Let's begin with the starting design, a 92-residue minibinder modelled against a contractile injection system protein of the VgrG/Pvc8 family from Delftia acidovorans.

The target sequence: MTRRVTIHTPLGEQLHFRELRGQENISQLFSLDVEMLSESESIDPKALLGKNPTIEIETQGGGRRFIDGIVTRFGMQGQDHRHYAYKARLSPW

The starting binder: NREFRRLVRRYDRFIRRFFRRYGLRPRRILRRIIRAVRRALHRLYRRHQWHHLNLQINFRIGAGGEEFINVPFIHRDLGPLLHLPANLNHDQ

Here is the predicted structure of the unmutated complex.
């Protein structure tokens, strides 16, 4: 399987990108939430809180796009078989 | 009408800034959204109904690189103003 979207964090391959959701209203409310999967049930939020992960998105034609922000919230959302779902909220710089 | 022209520019800038921030391409989809919003605003202007509006842009990017964009444009009394496809990704 070839992944087109990668998240770069201090935990490296312990976290795998699953989904990014963003919302912006013309009233200027803005939020970014990224969902990640891990085989570890015991990721310490201190490893990510305050850090600046980068989401890399491969585009058609070989180009790349980058989205980053500061982790303001991090925690486990659930479990699916051998995978644990984690969610981080990113704040723009 | 000067107030209305300011509103059209505000909506145009909002949409363009969103696309720039997230690197959303191609420009064809951007132009399509801008045209649709502009047309809706002008229709409302002719009917004196161009107040009480909200525009929101939502996006989702999946693990396989699938991108989904949804642009709710809602009038308090008339409801949704746009009938764009829920999945506006263009790259094929």
């Amino acid at each position: 399987m070839t992944r087109r979207v990668t998240i770069h964090t201090p935990l490296g391959e312990q976290l795998h990108f699953r989904e990014l959701r963003g919302q912006e209203n013309i009233s200027q409310l803005f939020s970014l939430d990224v969902e990640m999967l891990s085989e570890s049930e015991s990721i310490d939020p201190k490893a990510l809180l305050g850090k600046n992960p980068t989401i890399e998105i491969e585009t058609q034609g070989g180009g790349r796009r980058f989205i980053d922000g500061i982790v303001t919230r991090f925690g486990m959302q659930g479990q699916d078989h051998r995978h644990y779902a984690y969610k981080a909220r990113l704040s723009p710089w | 009408n000067r107030e209305f022209r300011r509103l059209v520019r505000r909506y145009d800038r909002f949409i363009r800034r969103f696309f720039r921030r997230y690197g959303l391409r191609p420009r064809r989809i951007l132009r399509r959204i801008i045209r649709a919003v502009r047309r809706a605003l002008h229709r409302l202007y002719r009917r004196h109904q161009w107040h009480h509006l909200n525009l929101q842009i939502n996006f989702r990017i999946g693990a396989g690189g699938e991108e989904f964009i949804n642009v709710p444009f809602i009038h308090r009394d008339l409801g949704p103003l746009l009938h764009l496809p829920a999945n506006l990704n263009h790259d094929q």

Every structure and every effect on binding here came from computation, and none was measured. I'll always flag the target's residues; all others belong to the binder.

The binder's first strand paired with a target strand, making backbone hydrogen bonds to target Leu20, Gly22, Glu24 and Ile26. Its first helix lay alongside, where Arg10, Tyr11 and Phe14 gathered around target Ile26 and Arg21 formed a salt bridge with target Glu24.

## Mutant 1

Modeling suggested that, upon Gly62→Lys, the binder gained a great deal of affinity. The glycine, in the first strand, had hardly reached the target, whereas lysine rested against target Glu19. A positive side chain probably suited that acidic neighbor, and replacing glycine may have steadied the strand. This became the current lead.

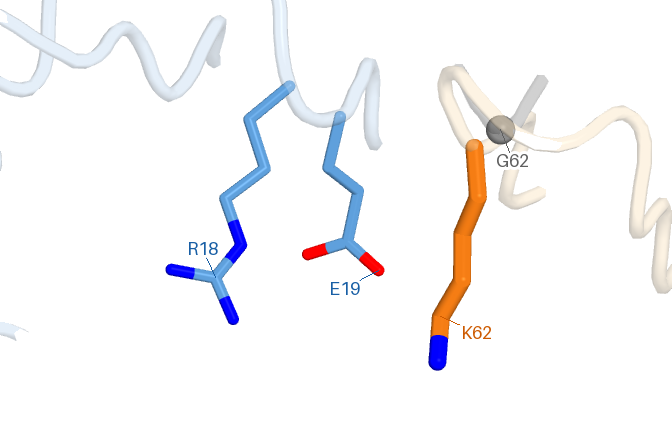
Gly62→Lys near target Arg18 and Glu19, with the old side chain gray, the new one orange and target residues blue. Each close-up shows one of several predicted models, with close polar atoms joined by dashes; the text goes by what most predictions agree on, which may be fewer bonds.

## Mutant 2

The mutant with Leu24→Ile, Asn58→Ile and Phe59→Val behaved as a severely compromised binder in the predictions. On the strand, valine lost phenylalanine's contacts with target Leu20 and Leu32, and position 58 traded a hydrogen bond to target Gln23 for packing against target Arg21. Loop residue 24 stayed peripheral, though nearby Arg20 and Tyr22 lost backbone hydrogen bonds. No single mutation could be blamed.

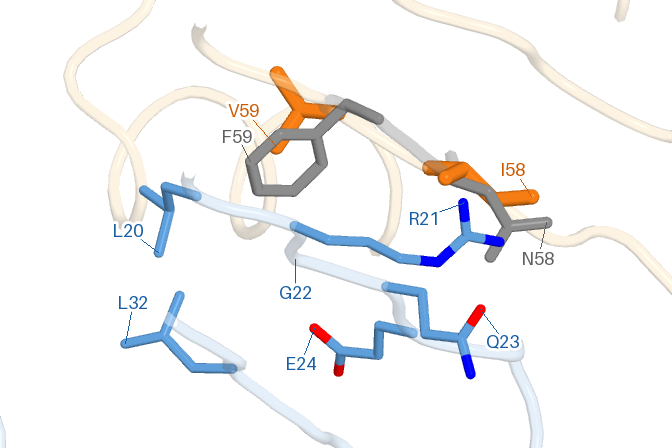
Phe59→Val and Asn58→Ile with target Leu20 through Glu24 and Leu32.

## Mutant 3

For Ile61→Val, Lys62→Arg and Gly64→Asp, the computed verdict was strongly destabilizing for binding. Valine kept the strand pairing with target Leu20, but arginine only grazed target Glu19, and the loop aspartate made little contact. Losing lysine's packing may have contributed.

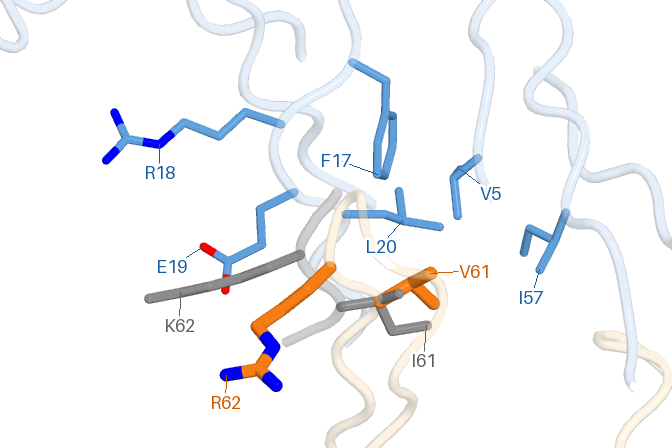
Ile61→Val and Lys62→Arg near target Val5, Glu19, Leu20 and Ile57.

## Mutant 4

The Phe14→Gln, Arg20→Trp and Gly23→Gln mutant was one to drop, predicted to bind far worse. Phe14 had spanned target Glu24, Asn25 and Ile26, while glutamine reached only the last. The backbone hydrogen bond to target Arg65 passed from position 20 to 23, so the helix's missing aromatic surface seemed a plausible cost.

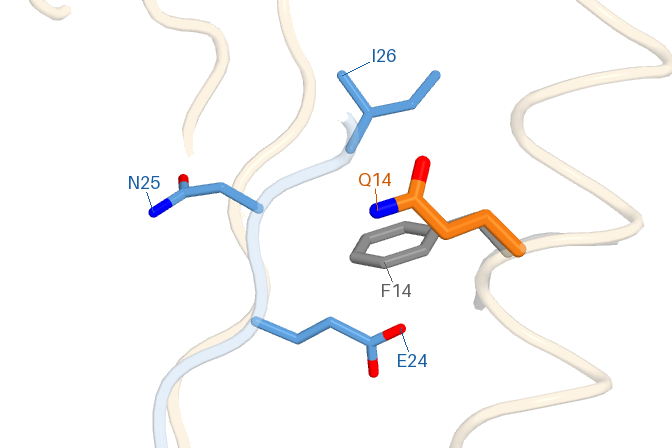
Phe14→Gln beside target Glu24, Asn25 and Ile26, with the old binder laid onto the new pose.

## Mutant 5

For Arg10→Met, the model reported impaired binding. Methionine still leaned on target Ile26 but could not reproduce arginine's hydrogen bond to that residue's backbone. Apparently this helix position benefited from a long polar side chain as well as packing.

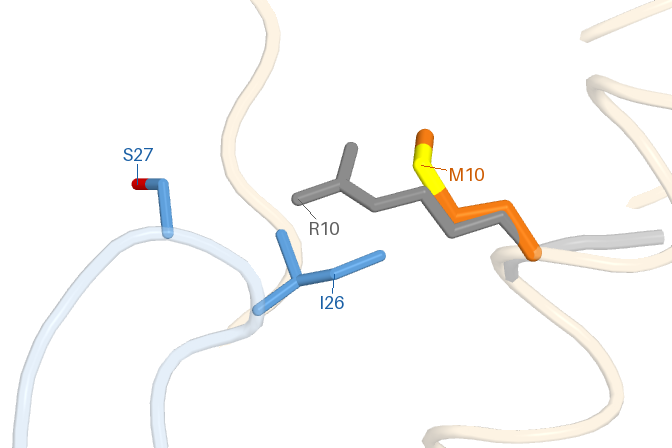
Arg10→Met beside target Ile26 and Ser27.

## Mutant 6

Assessed for binding, the Phe18→Val, Arg25→Asn and Phe59→Val mutant was predicted to hold the target more strongly than the current lead, and replaced it. Val18 still touched target Glu24, Asn25 preserved the loop's hydrogen bond to target Gln60, and Val59 kept only its backbone pairing with target Gly22. Arg21 and Tyr22 gained packing, perhaps because removing two rings let the helix settle. Phe59→Val, also present in mutant 2, was thus acceptable in this company.

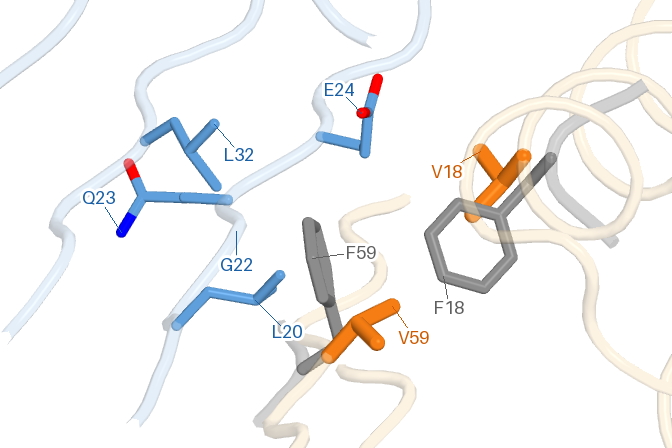
Phe59→Val and Phe18→Val near target Leu20, Gly22, Glu24 and Leu32.

## Mutant 7

Modeling suggested that, upon Glu67→Ala, the binder roughly retained its affinity. The second strand lost its salt bridge to target Arg3, while the backbone of Gly65 picked up that arginine, possibly compensating. The current lead kept its glutamate.

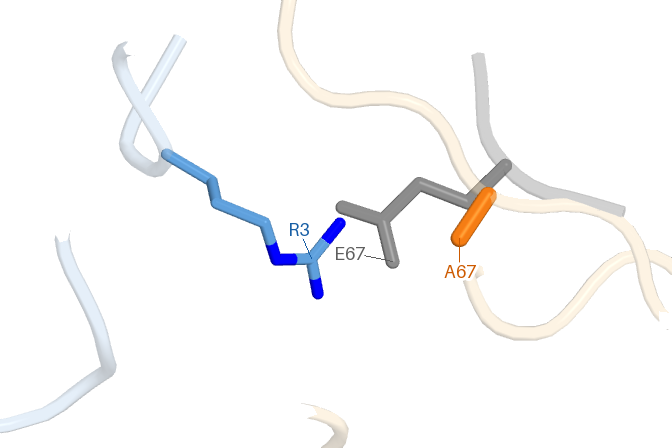
Glu67→Ala beside target Arg3.

## Mutant 8

With Arg10→Tyr, Leu55→Trp and Glu67→Arg, the design behaved as a weaker binder in the model. Tyrosine stayed against target Ile26, but tryptophan lost the strand's backbone pairing with that residue, perhaps through its bulk. Arg67 left the like-charged target Arg3 for the backbone of target Glu58. These effects could not be separated.

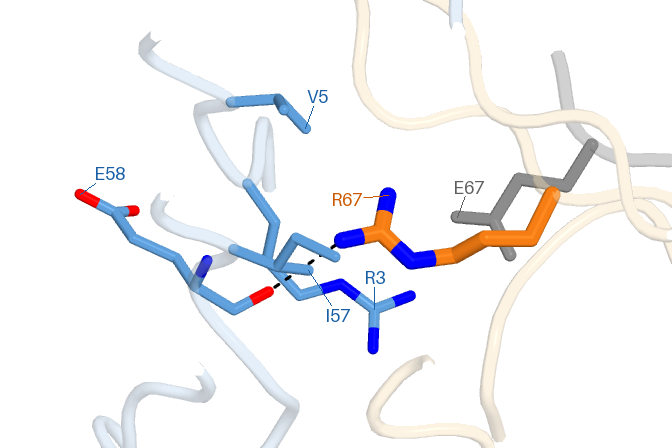
Glu67→Arg with target Arg3, Val5, Ile57 and Glu58.

## Mutant 9

For Pro26→Ala, Asn58→Ile and Pro72→Phe, the predicted verdict was stabilizing for binding, and all three entered the current lead. Asn58 had by now made little contact, whereas isoleucine, a good strand former, lay against target Arg21 and Gln23. Positions 26 and 72 had no lasting target contact before or after, so any contribution from them was presumably indirect.

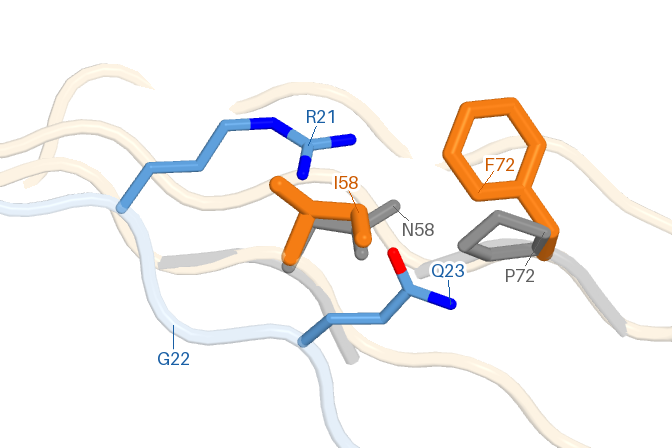
Asn58→Ile and Pro72→Phe, shown with target Arg21, Gly22 and Gln23.

## Mutant 10

The Arg21→Trp mutant was a discard, with much poorer predicted binding. Tryptophan reached target Arg65 and still touched target Ile67, but gave up the salt bridge to target Glu24 and the contact with target Phe30. A neutral ring apparently could not replace this helix residue's combination of charge and packing.

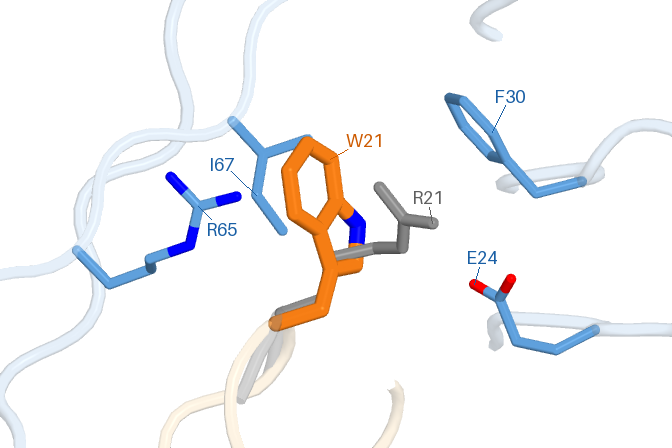
Arg21→Trp with target Glu24, Phe30, Arg65 and Ile67.

## Mutant 11

For Leu55→Glu, the model returned essentially unaltered binding. Glutamate lost leucine's backbone pairing with target Ile26, yet still packed there and formed substitute hydrogen bonds to that residue and target Asn25. The exchange seemed to break even, and leucine stayed.

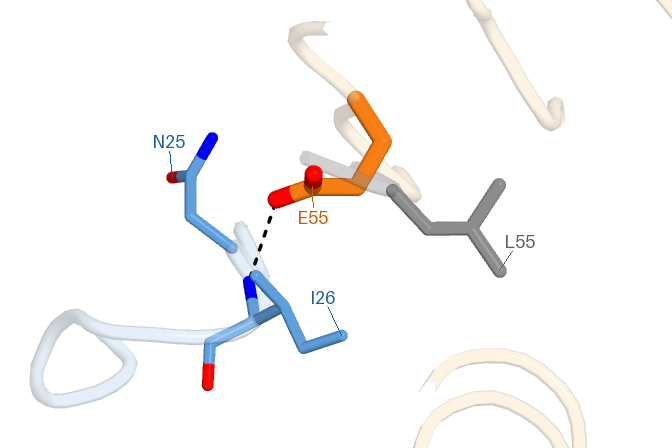
Leu55→Glu beside target Asn25 and Ile26.

## Mutant 12

When Arg20→Asn, Gly23→Tyr and Gln56→Phe were assessed, computed binding was weaker than the current lead's. Tyrosine added loop contacts with target Thr59 and Arg65, but position 20 lost its backbone hydrogen bond to target Arg65, and phenylalanine could not hydrogen-bond to target Asn25. The polar losses may have outweighed the new packing.

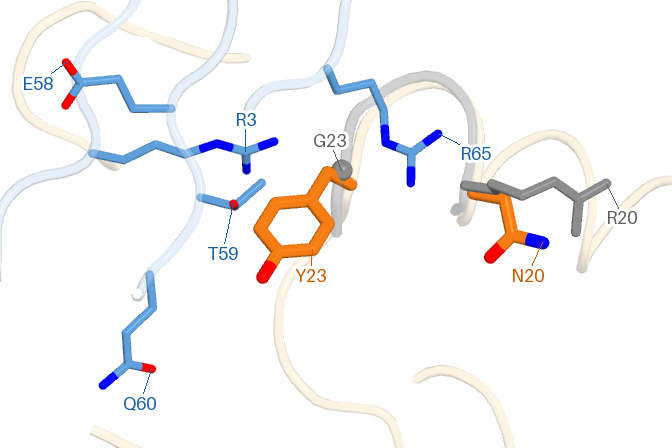
Gly23→Tyr and Arg20→Asn near target Arg3, Thr59 and Arg65.

## Mutant 13

Modeling suggested that, upon Phe14→His, Arg21→Val and Gly23→Arg, the binder lost much of its affinity. Histidine no longer touched target Asn25, and loop residue 23 moved from target Arg3 toward target Arg65. Valine could not form the salt bridge to target Glu24, a likely cost given mutant 10.

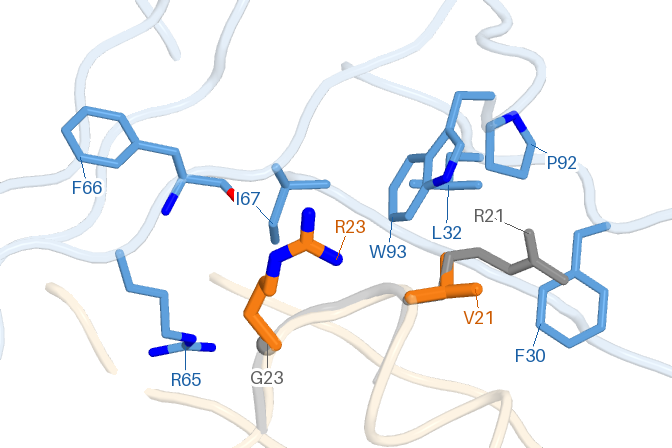
Arg21→Val and Gly23→Arg near target Phe30, Arg65, Ile67 and Pro92, with the old binder laid onto the new pose.

## Mutant 14

The Tyr11→Gln, Tyr22→Ser and Ile61→Met mutant behaved as a far poorer binder in the predictions. Tyr11 had touched target Ile26, and Ile61 target Leu20. Tyr22 had nestled among target Leu20, Leu32 and Ile67 while hydrogen-bonding to target Glu24. Serine seemed too small for that job, but the mutant could not be placed reliably, leaving its contacts unknown.

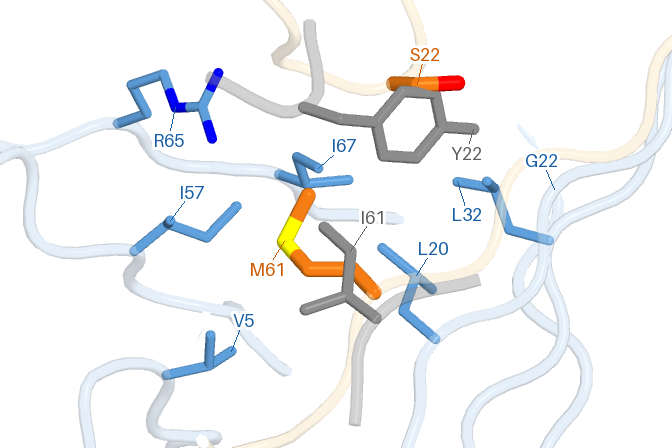
Ile61→Met and Tyr22→Ser with target Leu20, Gly22, Leu32 and Ile67.

## Mutant 15

For Arg10→His, Ile61→Ala and Ala63→Gly, the modelled verdict was sharply destabilizing for binding. Histidine lost a hydrogen bond to target Ser27, alanine offered target Leu20 a smaller side chain, and glycine stopped packing against target Phe17 and Arg18. Backbone pairing survived at 61 and 63, suggesting that pairing alone was insufficient.

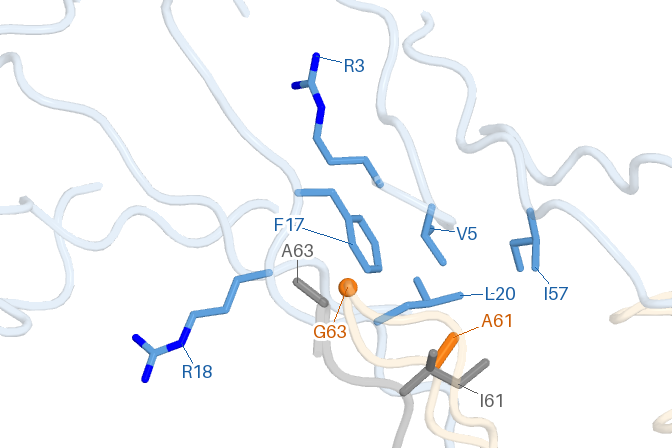
Ile61→Ala and Ala63→Gly near target Phe17, Arg18 and Leu20.

## Mutant 16

The Leu24→Ile, Asn25→Pro and Val59→Tyr mutant was dropped, being predicted to bind far worse. Proline lost the loop's hydrogen bond to target Gln60, although tyrosine kept the strand pairing and reached target Leu20 and Arg65. Ile24 made little contact, but its presence in mutant 2 as well raised the suspicion that it disturbed the loop.

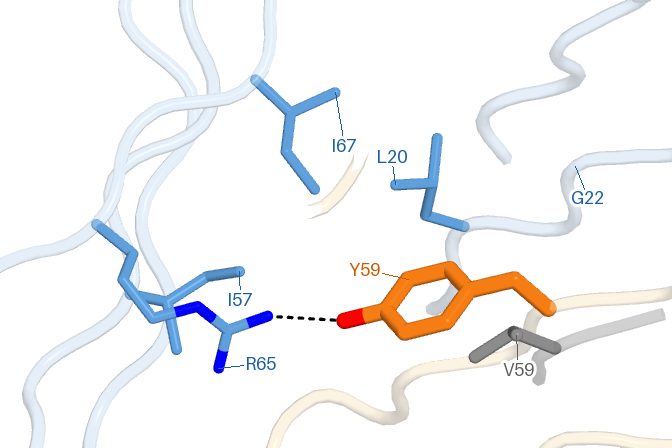
Val59→Tyr with target Leu20, Gly22 and Arg65.

## Mutant 17

For Tyr11→Asn, the model reported greatly impaired binding. Asparagine still touched target Ile26, so the local contacts did not explain the loss. However, Arg10, Arg20 and Arg21 each lost a contact, suggesting that the large ring had helped position the whole helix.

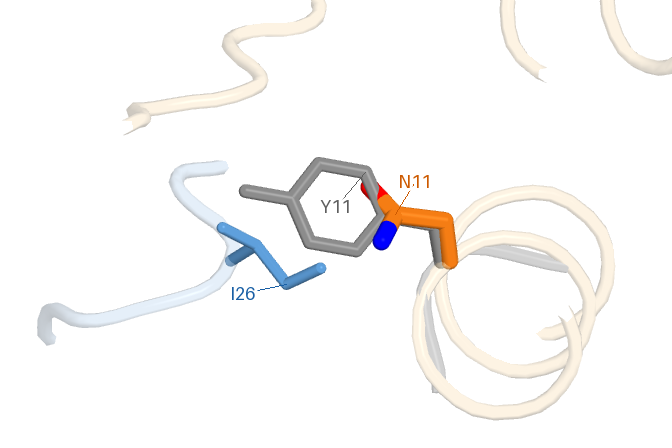
Tyr11→Asn beside target Ile26, with the old binder laid onto the new pose.

## What the predictions favored

The best design was mutant 9, predicted to bind far better than the start, with a confidently modelled interface. It carried Phe18→Val, Arg25→Asn, Pro26→Ala, Asn58→Ile, Phe59→Val, Gly62→Lys and Pro72→Phe.

Its sequence: NREFRRLVRRYDRFIRRVFRRYGLNARRILRRIIRAVRRALHRLYRRHQWHHLNLQIIVRIKAGGEEFINVFFIHRDLGPLLHLPANLNHDQ

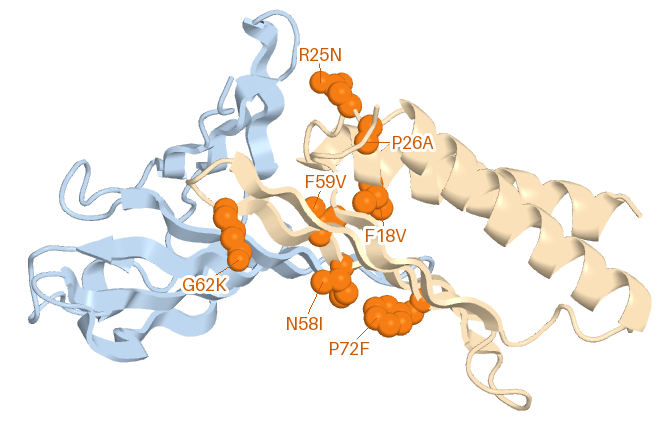
The final complex, with the target pale blue, the binder pale orange and side chains that differ from the start as orange spheres.

So what did this target want? The predictions favored a binder strand paired along target Leu20 to Ile26, with lysine at 62 beside target Glu19. They also favored branched hydrophobic residues at 58, 59 and 61 and alanine at 63, though that evidence came from combined mutations.

On the helix, single mutations supported arginine at 10 for hydrogen bonding, tyrosine at 11 against target Ile26, and arginine at 21 against target Glu24. Combined mutations pointed to keeping aromatic Phe14 and Tyr22, while valine sufficed at 18.

Glutamate at 55 and alanine at 67 were tolerated. The predictions argued against shrinking the aromatics at 11, 14 and 22, loosening the strand pairing, or trading the polar contacts at 10 and 21 for hydrophobic bulk.